User: The target is a bacterial nucleoside 2-deoxyribosyltransferase: MEDKGTPKVYLAVPIVNYYDSEITSLLGKILTDLGFEISSPWVLSGKDVGKTPEEIFFRDINAVKDSDILLAEISKPSHGVGMEVMQAYVSKKRIILVAREDSNISFLVRGIPGAILVEYSDYVDLEGKLRKILKEMTLL

The starting nanobody, numbered sequentially along its chain, is: QVQLQESGGGLVQAGGSLRLSCAVSGITFSEVLFYWYRQAPGKQRELVAIILRKGIASYADSAKGRFTISRDNTKNTVYLQMDNLKPEDTAVYYCNAYYRLSEYWGQGTQVTVSS

Predicted structure:
């Protein structure tokens, strides 16, 4: 990673059919603690008031393209998360996927070349595993 | 202005108990997750416990079975009940919250466990 600015992470979480504000807040905290800029801050509020679907599409996809890393919570399926993950792959971004250990994860998602999958048993376990991975990335 | 203020630390013999408190103001308390961290001399700060909005808790292995995190939404206060304390629990304990893209920390309270 040769970015001399603040490294950017696109935080991808389900919003439409499922929104877990607690896991989203934990992920946001970890990123903030480690000095990352979150390129998708609207996920922390869980709302997109006053935006058309076209505005959301371009905002989200352009924010993925502008990030250095995509961090996705994939414990529950989401169309938007899947699209954002695929855009990160096509754009050659680093991909970290986090999921609860008991999640039923698509083989297509598991097959993404170069993506790091972090399975976690609880929030403290996630925090420890994710901090280690993110710190290793910033050392490069 | 967001404030987190810890209290309840002190000196205790091994096997004893302490209850830490974290008084919180300046945020919408019921909407926020709270964290307890600790830092022993010469060590990195480590996460001890997390409490969710609905009161469900998650603990580090070193704390499981001995520590209980809780919250009181009427008093805007987070607690850490620490039982069966060991010398290795000696540290400064910090209350922490993440709110509106920013972190907030208390100043910490010292817990010292003598053998």
């Amino acid at each position: 990673m040769e970015d001399k600015g603040t490294p950017k992470v696109y935080l991808a979480v389900p919003i439409v059919n499922y929104y877990d504000s607690e896991i989203t807040s934990l992920l946001g905290k970890i990123l903030t603690d480690l000095g990352f800029e979150i390129s998708s801050p609207w996920v922390l509020s869980g709302k997109d008031v006053g935006k058309t679907p076209e505005e959301i599409f371009f905002r989200d996809i352009n924010a993925v393209k502008d990030s250095d890393i995509l961090l996705a919570e994939i414990s529950k399926p989401s169309h938007g998360v899947g699209m954002e993950v695929m855009q990160a792959y096509v754009s050659k971004k680093r991909i970290i996927l986090v999921a609860r250990e008991d999640s039923n994860i698509s083989f297509l998602v598991r097959g993404i070349p170069g993506a790091i999958l972090v399975e976690y048993s609880d929030y403290v376990d996630l925090e420890g595993k994710l901090r280690k991975i993110l710190k290793e990335m910033t050392l490069l | 202005q967001v404030q987190l203020q810890e209290s309840g630390g002190g000196l205790v013999q091994a096997g004893g108990s302490l209850r830490l408190s974290c008084a919180v103001s300046g945020i919408t308390f019921s909407e926020v997750l709270f964290y307890w961290y600790r830092q022993a001399p010469g060590k990195q700060r480590e996460l001890v416990a997390i409490i969710l909005r609905k009161g469900i808790a998650s603990y580090a292995d070193s704390a499981k079975g001995r520590f209980t995190i809780s919250r009181d939404n009427t008093k805007n206060t987070v607690y850490l009940q620490m039982d069966n304390l060991k010398p290795e629990d000696t540290a400064v304990y910090y209350c922490n919250a993440y709110y509106r893209l920013s972190e907030y920390w208390g100043q910490g309270t010292q817990v010292t466990v003598s053998s």

Expert: Every structure and outcome here is computed, and none rests on a measurement.

User: True or false: the nanobody's L52Y variant binds less tightly than the starting design.

Expert: True, it is predicted to bind less tightly. L52 in CDR2 rests against target E22 and Y123, and with tyrosine no reliable binding arrangement emerges. The ring may be too bulky for that space.

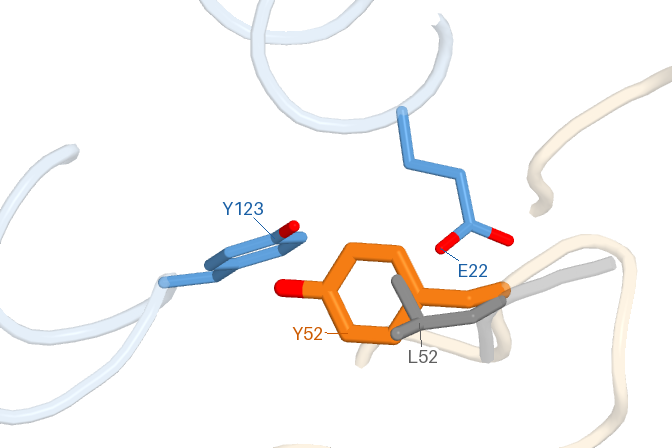
L52Y is overlaid on the earlier pose, with the old side chain gray, the new one orange and target E22 and Y123 blue. Throughout, dashed lines are the polar contacts of just the one model drawn; the text goes by what most predictions agree on, which may be fewer bonds.

User: Can you tell me whether L52G damages the interface?

Expert: No, predicted binding benefits greatly, and this becomes the current lead. G52 only grazes target E22, while binder L33 gains contact with target Y123, and binder S58 with target D122 and V124. Removing the side chain may let CDR2 settle closer, outweighing a lost salt bridge between binder K64 and target D122.

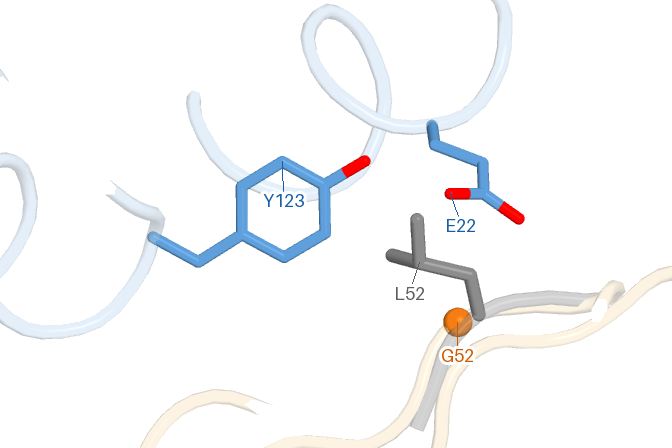
L52G is shown beside target E22 and Y123.

User: Label the variant with I50V, Y59S and L101V as gain, loss or neutral.

Expert: A large predicted loss. In the current lead, CDR2's I50 lies against target Y123 and V124, Y59 brushes that valine, and CDR3's L101 meets target L44. The variant has no dependable placement. Shrinking all three may remove needed hydrophobic surface, but their effects cannot be separated.

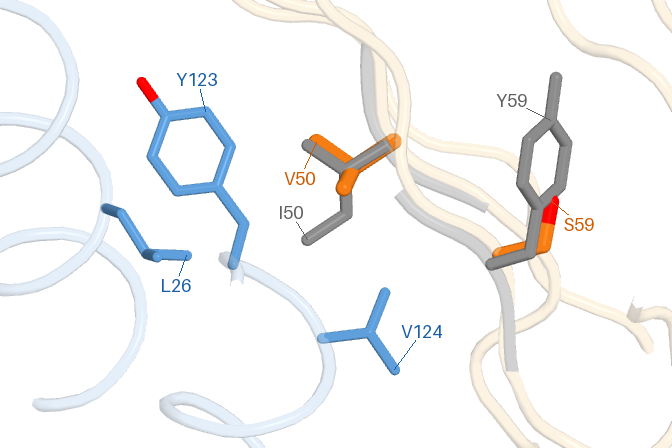
I50V and Y59S are overlaid on the earlier pose near target L26, Y123 and V124.

User: Does I56T weaken or strengthen the association?

Expert: It weakens it in the prediction. Neither side chain at this CDR2 position touches the target steadily. Packing against target K29 shifts from binder Y37 to binder E103, which does not clearly explain the loss.

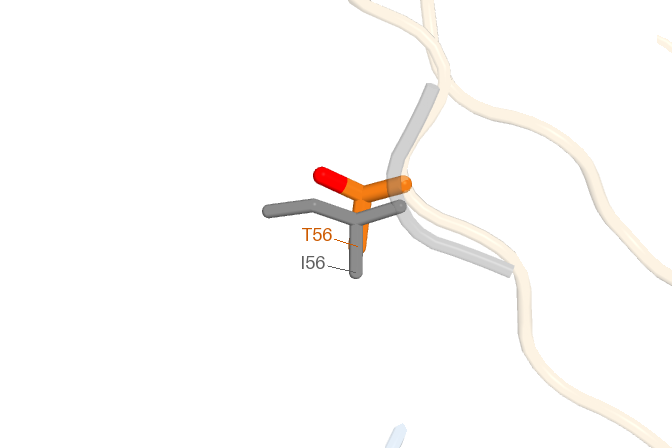
I56T is shown with no target residue close enough to draw.

User: Does Y98D improve binding?

Expert: No, it makes predicted binding far worse. Y98 in CDR3 covers target G28, K29 and T32, hydrogen-bonding to the G28 backbone and to T32. With aspartate the complex is uncertain, probably because a small charged group cannot replace a ring lying along a helix.

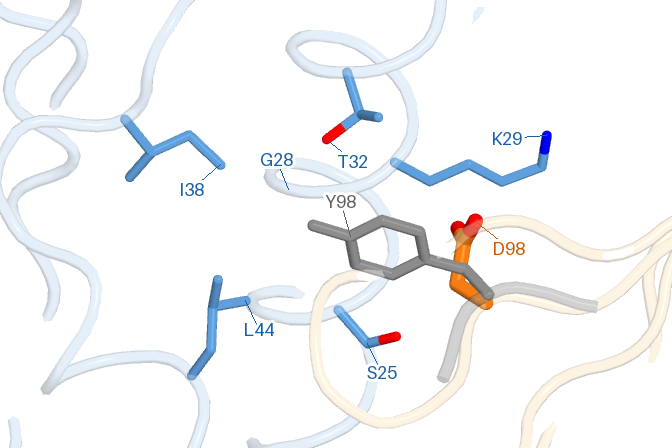
Y98D is overlaid on the earlier pose near target G28, K29 and T32.

User: True or false: I56T with Y98F binds less tightly than the current lead.

Expert: False; predicted binding is roughly equal, and neither change is kept. F98 covers the same target residues without the hydrogen bonds, suggesting that the ring matters more than the hydroxyl. T56 still lacks steady contact, and since it hurts alone, Y98F may offset its cost.

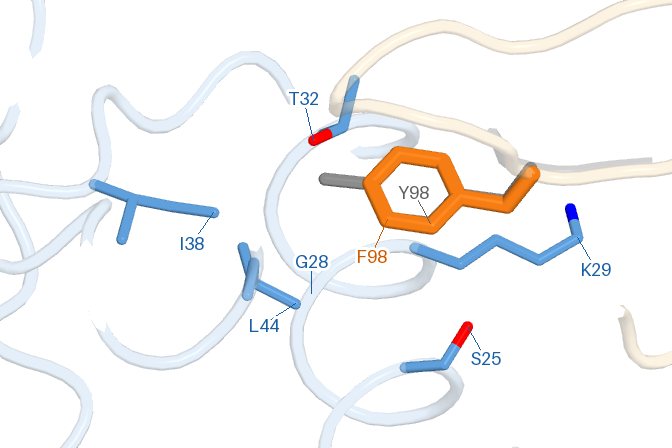
Y98F is shown with target G28, K29 and T32.

User: Would N96D damage the interface?

Expert: Yes, binding is expected to suffer. N96 in CDR3 hydrogen-bonds to target K29, and D96 turns that into a salt bridge. Binder E103 already pairs with this lysine, so a second acid may not repay the cost of shedding its water.

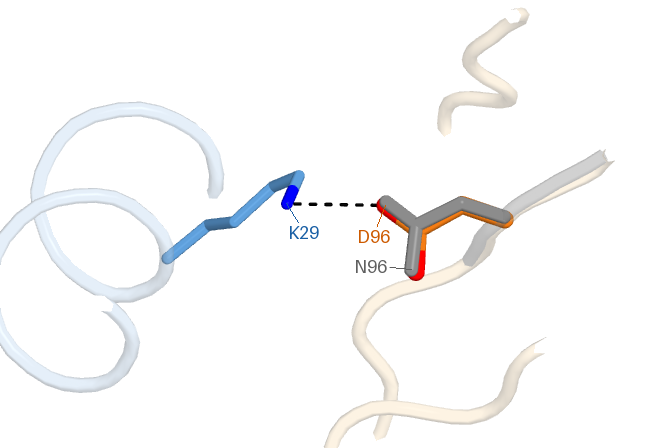
N96D is shown with target K29.

User: Is I50L a gain, a loss or neutral?

Expert: A large predicted loss. I50 fits against target Y123 and V124, whereas the leucine variant finds no convincing fit. The two side chains are similarly sized and hydrophobic, so isoleucine's branching pattern seems to matter.

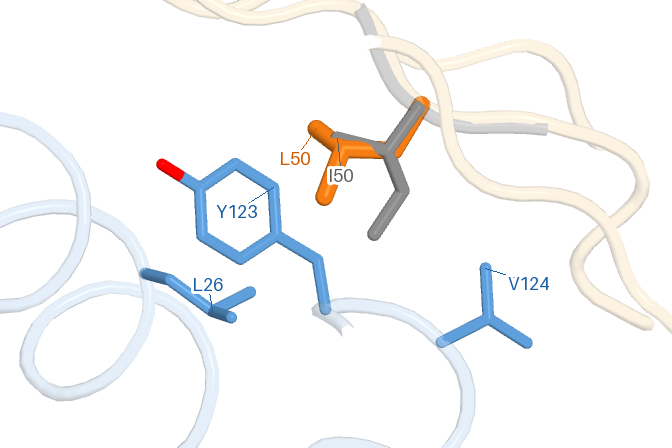
I50L is overlaid on the earlier pose near target L26, Y123 and V124.

User: Do K54R and I56T together weaken or strengthen the association?

Expert: They weaken the modelled association. Lysine and arginine at CDR2 position 54 both just skim target E22, T56 makes no steady contact, and binder L33 loses target Y123. I56T alone also hurts, so arginine may not be responsible.

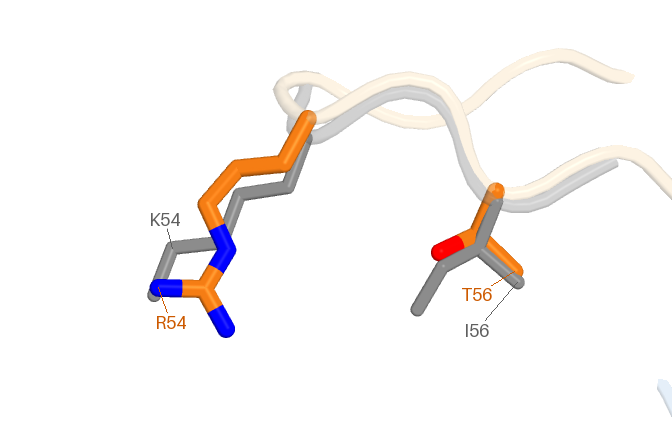
K54R and I56T are shown with no target residue close enough to draw.

User: Does Y59G with Y98H improve binding?

Expert: No, computed binding is far worse. Y59's light touch on target V124 and Y98's cover of the target helix give way to an unresolved arrangement. Histidine may be too small and polar, or glycine may loosen the binder's backbone.

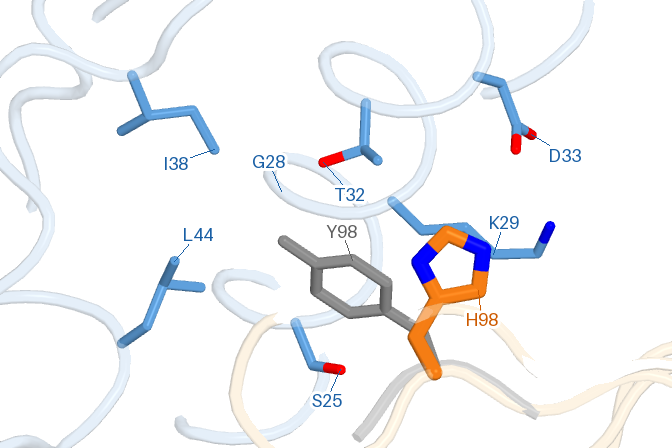
Y98H is overlaid on the earlier pose near target G28, K29 and T32.

User: True or false: Y98F with E103I binds less tightly than the current lead.

Expert: False; it is predicted to bind more tightly, and both changes join L52G in the current lead. E103 in CDR3 forms a salt bridge with target K29 but sits near the negative charge of target D33. I103 instead lies against target K29, T32 and D33, while F98 keeps a ring on that helix. Less repulsion and broader packing plausibly help, though neither change is tested alone.

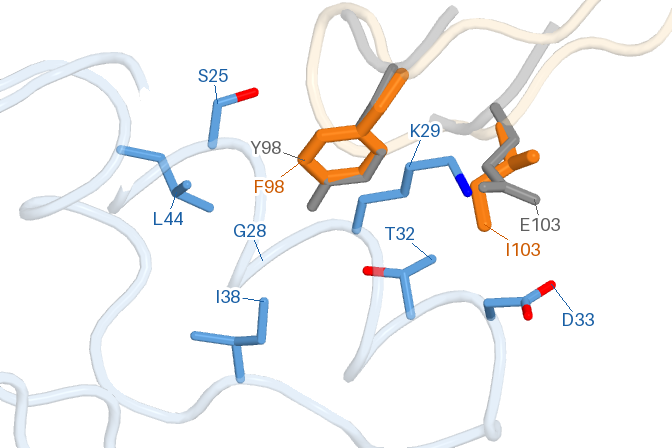
Y98F and E103I are shown with target S25, G28, K29, T32 and D33.

User: Can you tell me whether R53P, K54R and L101M together damage the interface?

Expert: No, they are expected to benefit binding, and all three enter the current lead. In CDR2, P53 gives up hydrogen bonds to target S21 and E22 but still touches E22, which binder R54 now holds through a salt bridge and a backbone hydrogen bond. M101 keeps target L44 and also reaches target I38. Either loop could supply the gain.

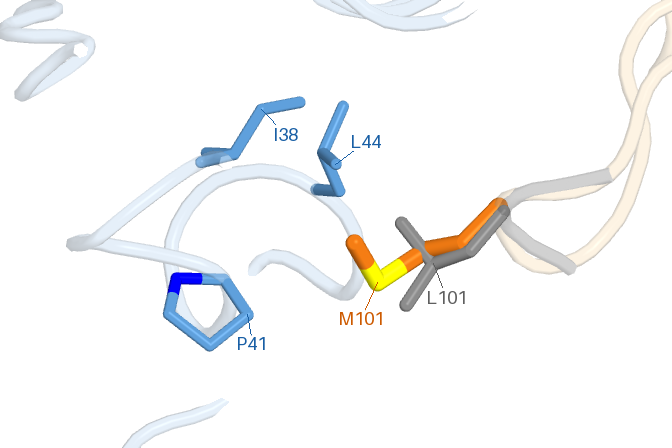
L101M is shown with target I38, P41 and L44.

User: Label V32S with I56T as gain, loss or neutral.

Expert: Neutral in the prediction, so the current lead stays. I56 now touches target Y123, and T56 keeps that contact while adding a hydrogen bond to target E22. Binder position 32 in CDR1 has no steady contact either way. Neighboring L33 moves from target E22 to S25, L26 and K29, while binder Y35 and S58 lose some packing.

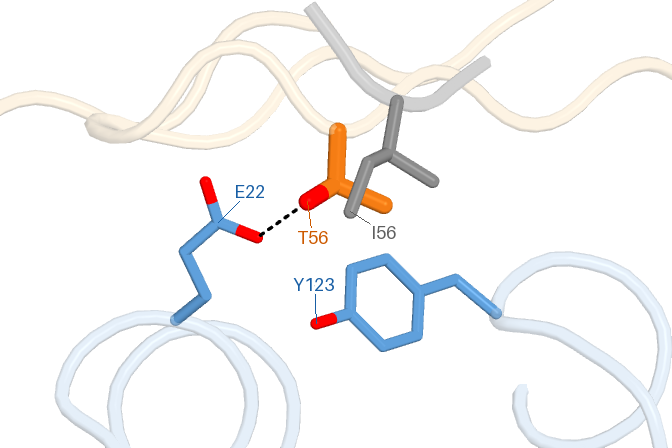
I56T is shown with target E22 and Y123.

User: Do I50F, P53N and Y59V weaken or strengthen the association?

Expert: They are predicted to weaken it sharply. The original CDR2 residues touch target E22, Y123 and V124, and the variant cannot be placed reliably. Crowding by F50 would fit that position's sensitivity to shape, but the other changes may contribute.

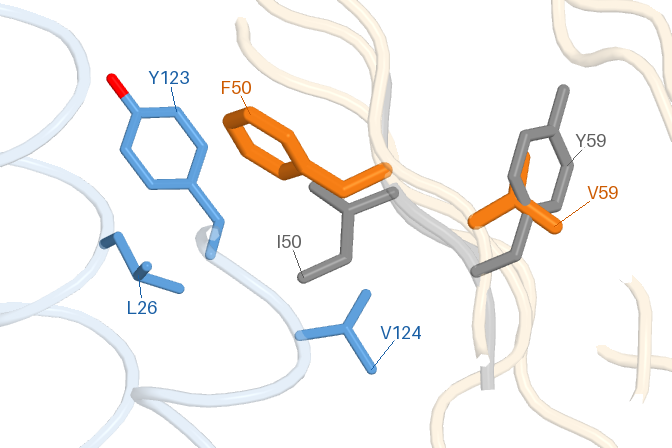
I50F and Y59V are shown with target L26, Y123 and V124.

User: Does combining I56T, Y99F and R100N improve binding?

Expert: No, the prediction is roughly neutral, and the changes are not kept. T56 meets target Y123 as isoleucine does, and CDR3 positions 99 and 100 have no steady target contact before or after.

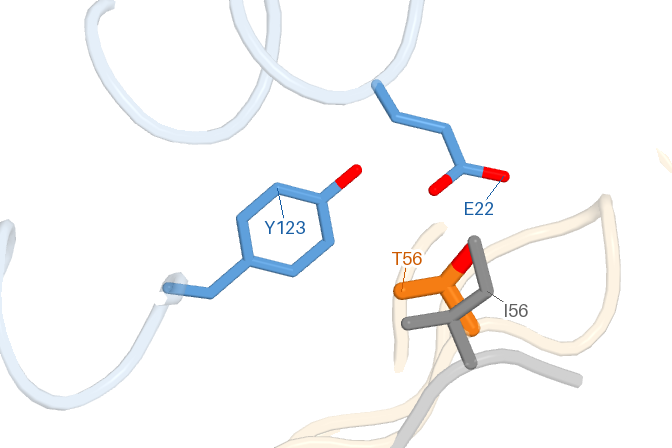
I56T is shown beside target E22 and Y123.

User: True or false: V32S alone binds less tightly than the current lead.

Expert: True, its predicted binding is weaker. Neither valine nor serine steadily touches the target, so the contacts offer no explanation. Because V32S with I56T is neutral, threonine may compensate in this background, despite hurting earlier.

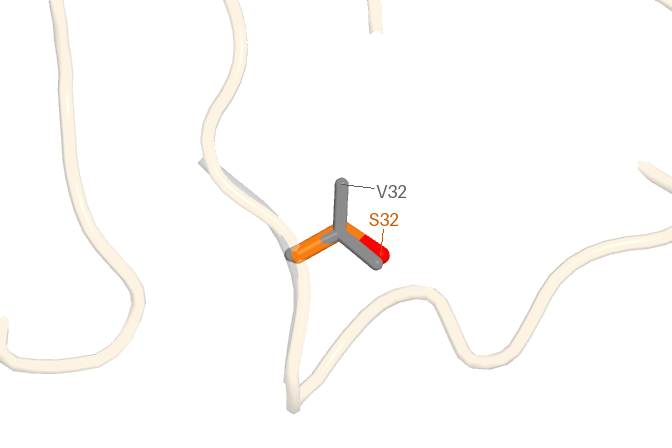
V32S is shown with no target residue close enough to draw.

User: Would L33F with Y59D damage the interface?

Expert: Yes, predicted binding suffers greatly. F33 in CDR1 keeps leucine's contact with target E22 and adds target S25, while D59, like tyrosine, hardly reaches target V124. The ring may crowd the helix, or the new charge may suit this acidic surface poorly, but the contacts do not settle it.

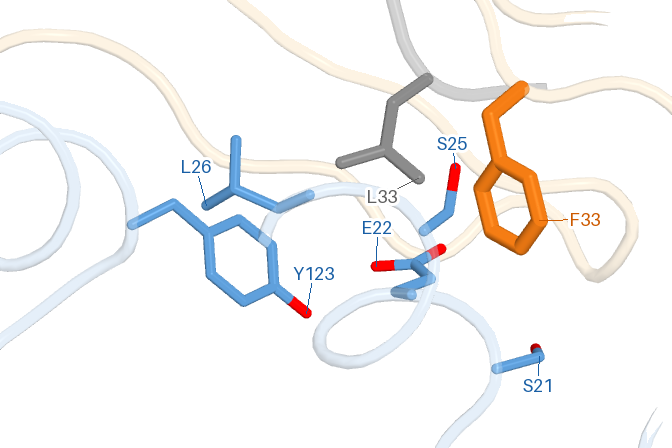
L33F is shown with target E22, S25, L26 and Y123.

User: Which design comes out best, and what does this target want from a binder?

Expert: The best carries L52G, R53P, K54R, Y98F, L101M and E103I, and is predicted to bind far better than the start, with a confidently modelled interface: QVQLQESGGGLVQAGGSLRLSCAVSGITFSEVLFYWYRQAPGKQRELVAIIGPRGIASYADSAKGRFTISRDNTKNTVYLQMDNLKPEDTAVYYCNAFYRMSIYWGQGTQVTVSS

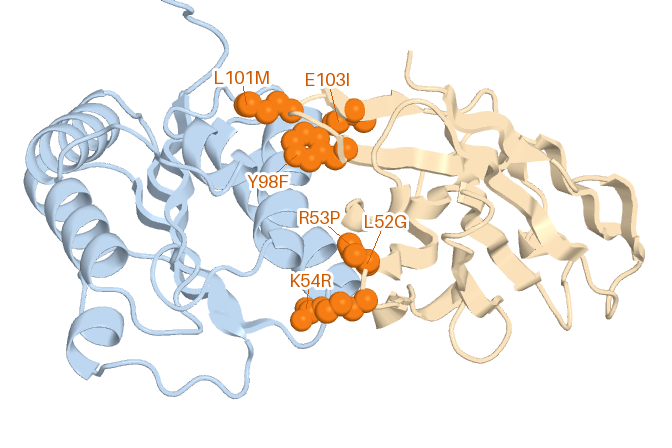
The whole complex shows the target in pale blue and the binder in pale orange, with side chains that differ from the start as orange spheres.

The predictions favor nonpolar cover from CDR3: F98 and I103 over the target helix from G28 to D33, and M101 against target I38 and L44. Target K29 takes neutral hydrogen-bond partners, binder Y37 and N96, with binder Y35 alongside.

Around target Y123 and V124, they favor the binder's hydrophobic L47, I50 and I56, with S58 supplying hydrogen bonds. Glycine at binder position 52 gives the clearest single gain, apparently by making room, while binder L33, P53 and positively charged R54 surround target E22.

They disfavor bulk at binder position 52, reshaping I50, aspartate at 96 or 98, and serine alone at 32. Every variant replacing binder Y59 also fares far worse, though always alongside other changes, so keeping that tyrosine is the cautious choice.